This site on the HPt (histidine-containing phosphotransfer) domain-containing protein from Alkalimonas poses a mixed chemical problem. Its helices present aromatic and aliphatic side chains among glutamates and an arginine, so a binder must cover a greasy surface while accommodating the polar groups around it. All structures and binding effects here are inferred by computation, not observed.

Target sequence: MTESFESSIHGMPVLDLQVLQSFYGELTEEEITMILQRFYQEAGAYHQRLSQALAMQNVLDIIQMAHKLKSMAAITGAQQYSTLCIQIERRMREDAFDELDHLASYLSLMWQQLEQCIQARTSQKGQA

Starting nanobody: EVQLVESGGGLVQPGGSLRLSCAASGSIFNVILTAWYRQAPGKGRELVAGIFAILGPDYADSVKGRFTISRDNAKNTLYLQMNSLRPEDTAVYYCAFRVRSGDGFKAKEYWGQGTLVTVSS

Predicted structure:
Amino acid sequence: MTESFESSIHGMPVLDLQVLQSFYGELTEEEITMILQRFYQEAGAYHQRLSQALAMQNVLDIIQMAHKLKSMAAITGAQQYSTLCIQIERRMREDAFDELDHLASYLSLMWQQLEQCIQARTSQKGQA
Amino acid sequence: EVQLVESGGGLVQPGGSLRLSCAASGSIFNVILTAWYRQAPGKGRELVAGIFAILGPDYADSVKGRFTISRDNAKNTLYLQMNSLRPEDTAVYYCAFRVRSGDGFKAKEYWGQGTLVTVSS
Repeated sequence: MTESFESSIHGMPVLDLQVLQSFYGELTEEEITMILQRFYQEAGAYHQRLSQALAMQNVLDIIQMAHKLKSMAAITGAQQYSTLCIQIERRMREDAFDELDHLASYLSLMWQQLEQCIQARTSQKGQA
Repeated sequence: EVQLVESGGGLVQPGGSLRLSCAASGSIFNVILTAWYRQAPGKGRELVAGIFAILGPDYADSVKGRFTISRDNAKNTLYLQMNSLRPEDTAVYYCAFRVRSGDGFKAKEYWGQGTLVTVSS
């Protein structure tokens, strides 16, 4: 079960800009950069709160933070991260608490990969 | 259909302030992006500030700390408060709204006609 779940997520894009452009329409490089930078700041705050909620095993906070994060990530094209937030929310609603430490570690890994992807994409800023 | 009308431009001294407004006519539903752009003489259009779906506002580096974008949903009006204006802020300023259509596949984009801001002694 855990291996199938992780394998499914790893097959998804870390960041798929086609999803972003499907949501917003055609975007300039400036617009993409501004959206990704704003997402990083806003979602990063919720990510820290979700991480704290997982460490404290605060089920209601986990559900609330995962719910918000899945929506922001889905719109932005962060498919791996969004899918993980969906799984976290679902497990909490089904009282499946026996993998919380594993989920927390995986969440941190997925966020790190997403952060690196965003930083690589936005470091090309400077075009006119 | 939706029409955008910008106002609030004009001539102002360096260090001064202006407040731009962009009023949208008609009912707007499913707004996913509102933004201000500017185009200086002889230059391309650049993004100044935007409000992005559920993410909130962000700004170009050149205007951070001086400009504030906001939206009044009750009036369907987008604002740009411009403080500490500099000669390099001189440009025609355009507002744009993007909305998702009811069929969910394409964003529709509306533009205003622009309002001139001149910052000069």

Numbering is sequential along each chain, not by an antibody scheme. Initially, the nanobody's CDR1 lies against target Phe23 and Tyr24, its CDR2 reaches across to Met34, Arg38 and Met72, and its CDR3 and framework add polar contacts. Every swap is made in the nanobody, on the best design so far, the incumbent.

## Positions 52 and 98

Swapping phenylalanine 52 to tyrosine and arginine 98 to histidine is expected to weaken binding greatly. In the incumbent, Phe52 rests on target Tyr24, Met34 and Ile35, while Arg98 bonds to the target backbone and pairs with its Glu31. The variant cannot be placed reliably, and neither swap can be blamed alone.

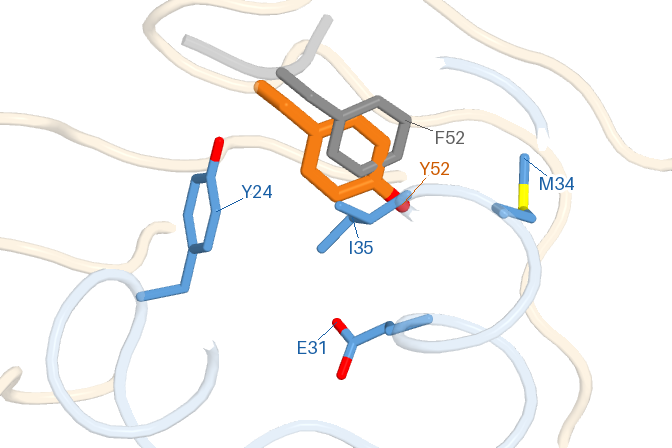
Phenylalanine 52 to tyrosine, with the old side chain gray, the new one orange, and target Tyr24, Glu31, Met34 and Ile35 blue. Here and below, any dashes link polar atoms that lie close in one sampled model; the discussion ignores those that don't recur across predictions.

## Positions 56 and 109

Next to the incumbent, the variant with glycine 56 to glutamine and glutamate 109 to lysine is predicted to bind better. Gly56 only grazes target Arg38, whereas Gln56 lies against it and makes a backbone hydrogen bond with target Glu42. Position 109, previously unengaged, gains a salt bridge to target Glu31. Either could help, and both carry forward.

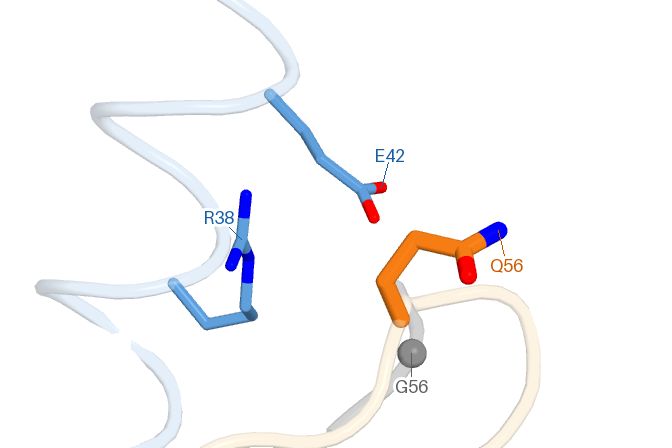
Glycine 56 to glutamine, beside target Arg38 and Glu42.

## Positions 52 and 98 again

For phenylalanine 52 to tyrosine with arginine 98 to isoleucine, predicted affinity is greatly diminished. Again no dependable pose emerges. The added hydroxyl may sit badly in the ring's largely nonpolar surroundings, but both tyrosine variants also replace binder Arg98.

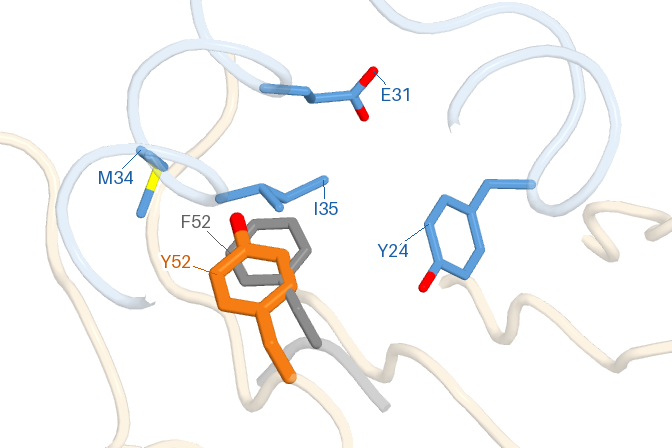
Phenylalanine 52 to tyrosine, among target Tyr24, Glu31, Met34 and Ile35.

## Position 33

Basically, leucine 33 to methionine pushes predicted binding upward. Both side chains touch target Tyr24, but binder Arg98 now leans on that ring too, and binder Phe52 takes over from Tyr37 in packing against target Glu31. Flexible methionine may let its neighbors settle more comfortably. It is kept.

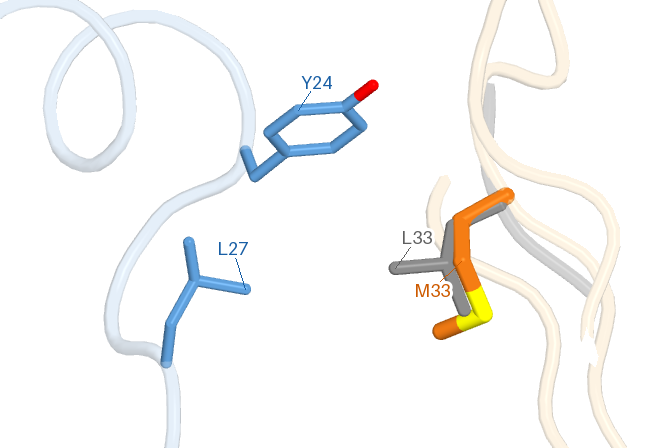
Leucine 33 to methionine, near target Tyr24 and Leu27.

## Position 32

Isoleucine 32 to lysine is expected to weaken binding. Lysine still meets target Phe23 and Tyr24, so no lost contact explains it. Perhaps a charged, mobile chain covers these rings less well than a branched hydrocarbon. The incumbent stands.

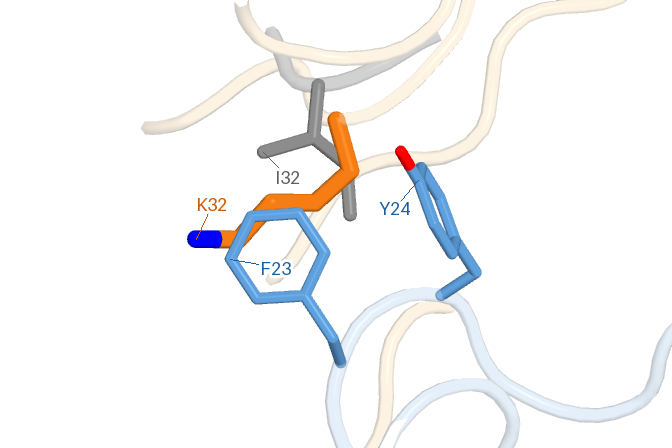
Isoleucine 32 to lysine, beside target Phe23 and Tyr24.

## Positions 52, 53 and 100

Against the incumbent, the variant with phenylalanine 52 to serine, alanine 53 to glycine and arginine 100 to histidine is predicted to bind far worse. Its placement is uncertain. The swaps strip nonpolar bulk from around target Tyr24 and remove the arginine that bonds to the backbone of target Ser22 and Phe23, and any of this could matter.

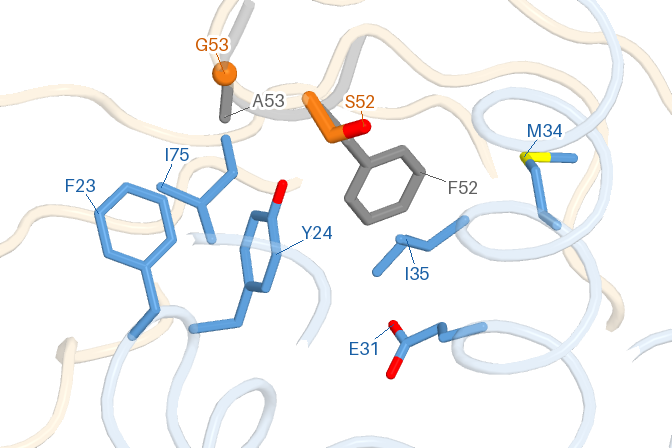
Phenylalanine 52 to serine and alanine 53 to glycine, with target Phe23, Tyr24, Met34 and Ile35.

## Positions 33 and 100

With methionine 33 to isoleucine and arginine 100 to leucine, computed affinity falls far below the incumbent's. There is no trustworthy complex to inspect. Isoleucine branches close to the backbone and may fit target Tyr24 differently, while leucine's side chain cannot donate arginine's hydrogen bonds.

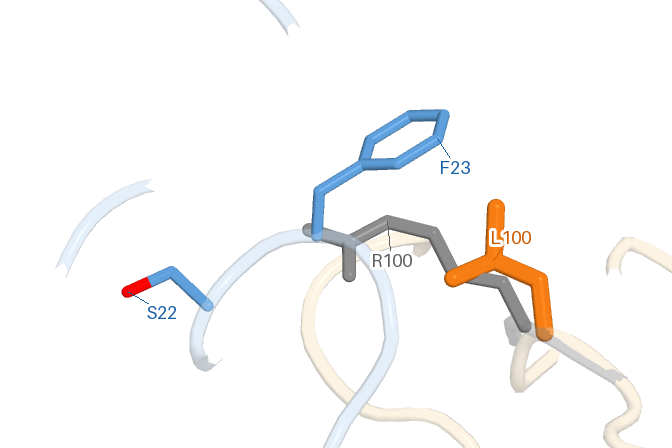
Arginine 100 to leucine, beside target Ser22 and Phe23.

## Positions 33, 54 and 55

Together, methionine 33 to leucine, isoleucine 54 to leucine and leucine 55 to phenylalanine push modelled binding downward. Position 54 retains target Ser71, Met72 and Ile75, and Phe55 adds contact with Met72. Binder Asp58 gains a salt bridge to target Arg38 as binder Lys109 loses its own to Glu31. Undoing the favorable methionine may contribute, though it is not isolated here.

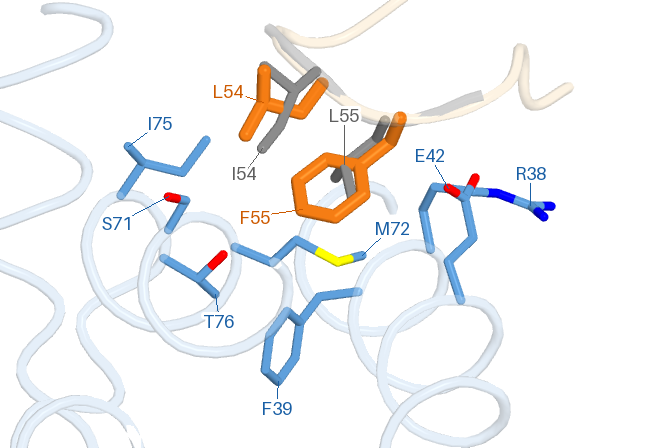
Leucine 55 to phenylalanine and isoleucine 54 to leucine, near target Arg38, Phe39, Met72 and Ile75.

## Position 100

Arginine 100 to leucine, alone, is expected to weaken binding sharply. Arginine lies along target Phe23 and hydrogen-bonds to the backbone there and at Ser22, whereas leucine holds no lasting contact. This isolates the position, and suggests that it needs a long side chain ending in hydrogen-bond donors.

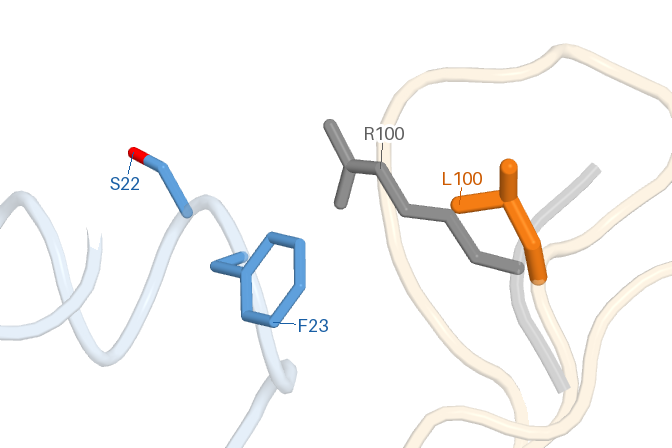
Arginine 100 to leucine, with target Ser22 and Phe23.

## Position 58

Next to the incumbent, the aspartate 58 to glutamate variant is predicted to bind about equally well. The longer acid stays against target Met34 and Arg38 and adds a salt bridge to the latter. The cost of desolvating and ordering the pair may cancel its attraction. Asp58 stays.

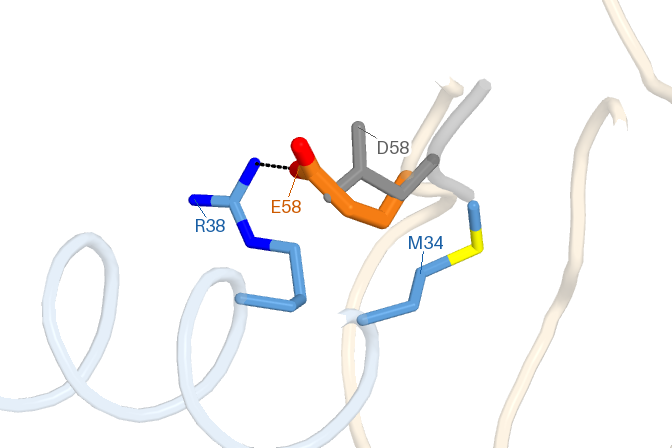
Aspartate 58 to glutamate, beside target Met34 and Arg38.

## Positions 55 and 100

For leucine 55 to tyrosine with arginine 100 to serine, predicted affinity is much diminished. Tyr55 reaches target Met72 and hydrogen-bonds to Thr76, but Ser100 disengages, and binder Ala53 leaves target Phe23 and Tyr24. Losing the arginine plausibly outweighs anything the tyrosine offers.

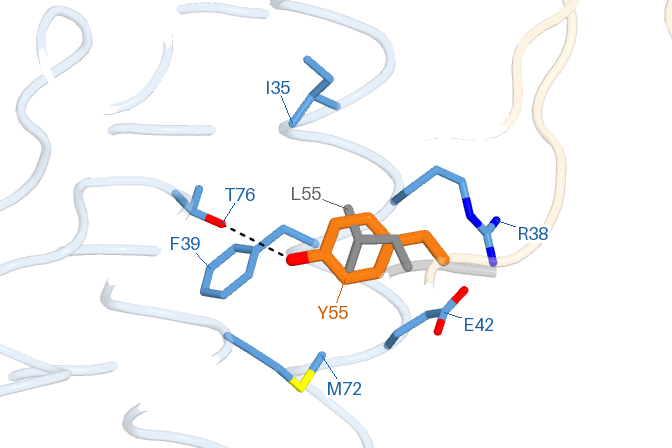
Leucine 55 to tyrosine, among target Arg38, Phe39, Glu42, Met72 and Thr76.

## Position 107

Alanine 107 to valine pushes predicted binding upward. The larger side chain extends its contact from target Tyr24 to Gly25, probably filling space beside that loop. Around target Glu31, binder Met33 and Tyr37 move in, while Phe52's contact and Lys109's salt bridge lapse. Valine joins the incumbent.

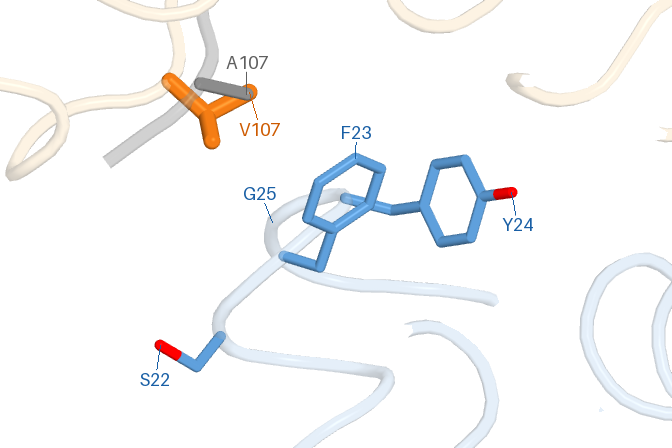
Alanine 107 to valine, near target Ser22, Phe23, Tyr24 and Gly25.

## Positions 54, 100 and 107

Isoleucine 54 to valine, arginine 100 to methionine and valine 107 to threonine are together expected to weaken binding greatly. Val54 no longer reaches target Ser71, and Thr107 trades its packing for a bond to the backbone of target Tyr24. Met100 still touches target Phe23 but lacks arginine's hydrogen bonds, a likely part of the cost.

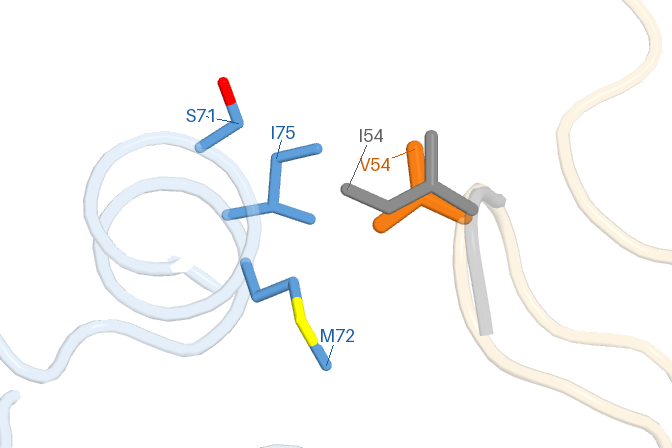
Isoleucine 54 to valine, beside target Ser71, Met72 and Ile75.

## Position 57

Compared with the incumbent, the proline 57 to lysine variant is predicted to bind far worse. Either residue merely brushes target Arg38, so direct contacts explain little. Binder Phe52 loses target Tyr24, hinting that proline's rigidity holds CDR2 in shape. The Lys109 salt bridge returns without rescuing the variant.

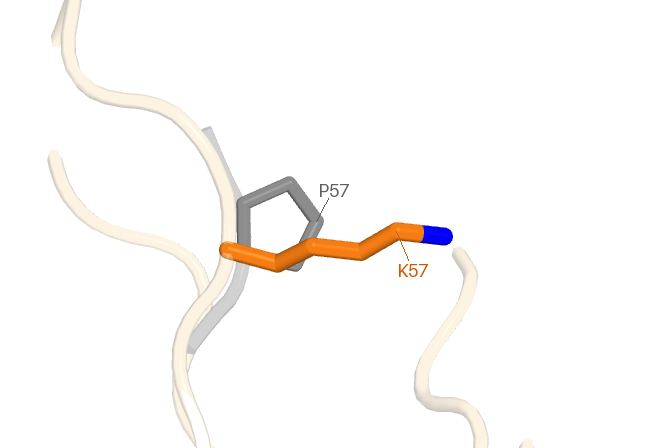
Proline 57 to lysine, with no target residue close enough to draw.

## Positions 33, 50 and 54

With methionine 33 to leucine, glycine 50 to asparagine and isoleucine 54 to phenylalanine, computed affinity is severely diminished. Extra bulk near target Met34 or Met72 could crowd the interface, and the favorable methionine is gone. Without a reliable pose, these remain guesses.

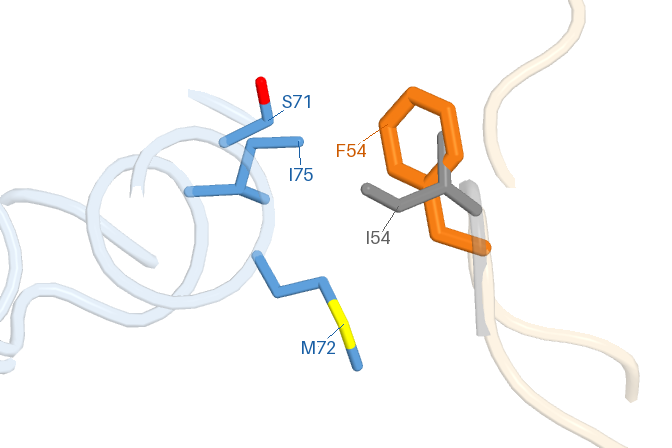
Isoleucine 54 to phenylalanine, with target Ser71, Met72 and Ile75.

## Positions 32, 56 and 98

Together, isoleucine 32 to valine, glutamine 56 to glycine and arginine 98 to asparagine push predicted binding upward. Val32 still covers target Phe23 and Tyr24. Asn98 keeps the bond to the backbone of target Tyr24, giving up those to Glu26 and Glu31. Gly56 releases target Glu42, while binder Leu55 gains a backbone hydrogen bond with target Arg38 and contact with Met72. CDR2 may be seating better, but no single swap earns the credit. All three are kept.

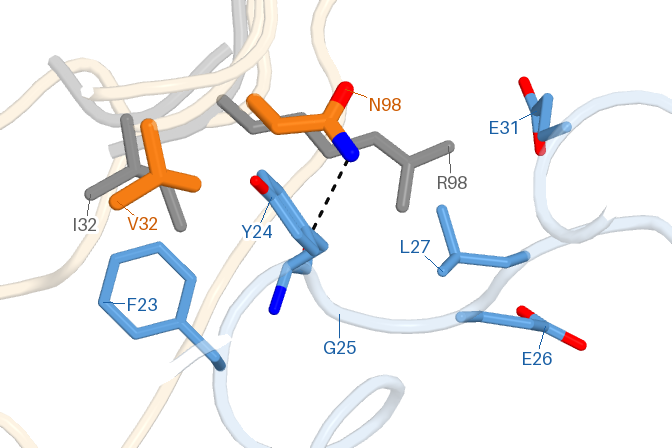
Arginine 98 to asparagine and isoleucine 32 to valine, near target Phe23, Tyr24, Glu26 and Glu31.

## Positions 55 and 100 again

Leucine 55 to methionine with arginine 100 to tryptophan is expected to weaken binding greatly. Met55 retains the backbone bond with target Arg38 but exchanges Met72 for Ile35. Tryptophan, despite its size, finds no stable contact, consistent with a specific need for arginine. Neither swap is kept.

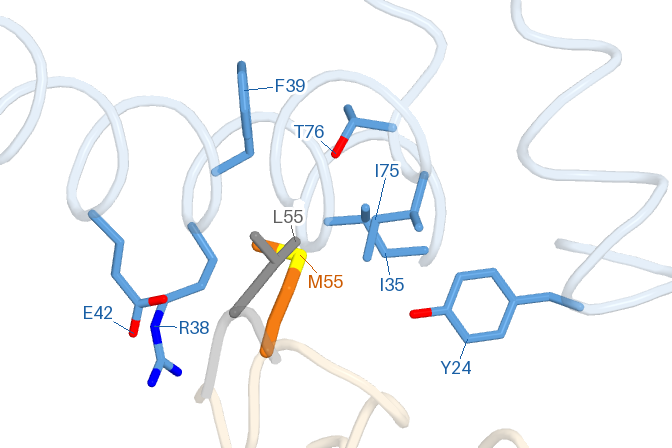
Leucine 55 to methionine, among target Ile35, Arg38, Phe39 and Glu42.

## What the target wants

The best design carries Val32, Met33, Asn98, Val107 and Lys109. Its interface is modelled confidently, and it is predicted to bind far better than the starting nanobody.

Final sequence: EVQLVESGGGLVQPGGSLRLSCAASGSIFNVVMTAWYRQAPGKGRELVAGIFAILGPDYADSVKGRFTISRDNAKNTLYLQMNSLRPEDTAVYYCAFNVRSGDGFKVKKYWGQGTLVTVSS

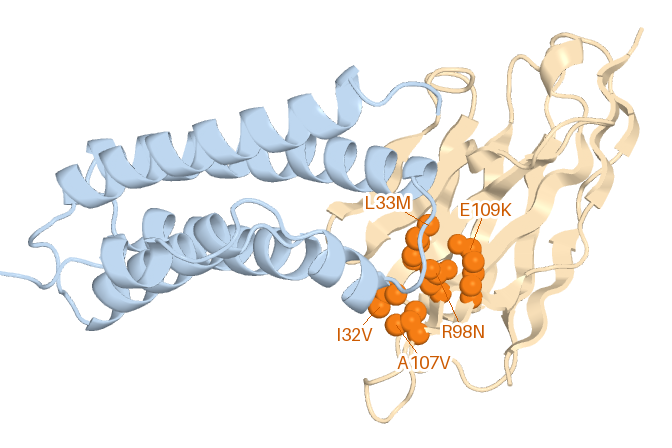
The final complex, with the target pale blue, the binder pale orange and side chains that differ from the start as orange spheres.

The predictions most clearly favor arginine at binder position 100, bonded to the backbone of target Ser22 and Phe23. Every variant lacking it fares far worse, although only leucine is tried alone. Around target Tyr24, they favor nonpolar binder side chains: valine or isoleucine rather than lysine at 32, methionine at 33 and valine at 107.

In CDR2, they favor keeping Pro57 and the hydrophobic set of Phe52, Ala53, Ile54 and Leu55, which spans the target from Phe23 and Tyr24 to Phe39 and Met72. Polar groups at 52 and added bulk at 50 or 54 look best avoided, though that evidence comes only from combined swaps.

Salt bridges appear more negotiable. An extra one at binder position 58 brings no predicted gain, and the best design uses neutral asparagine at 98 to bond to the target backbone, leaving Lys109 to pair with target Glu31. Overall, the predictions favor close nonpolar packing, secured by hydrogen bonds to the target's backbone.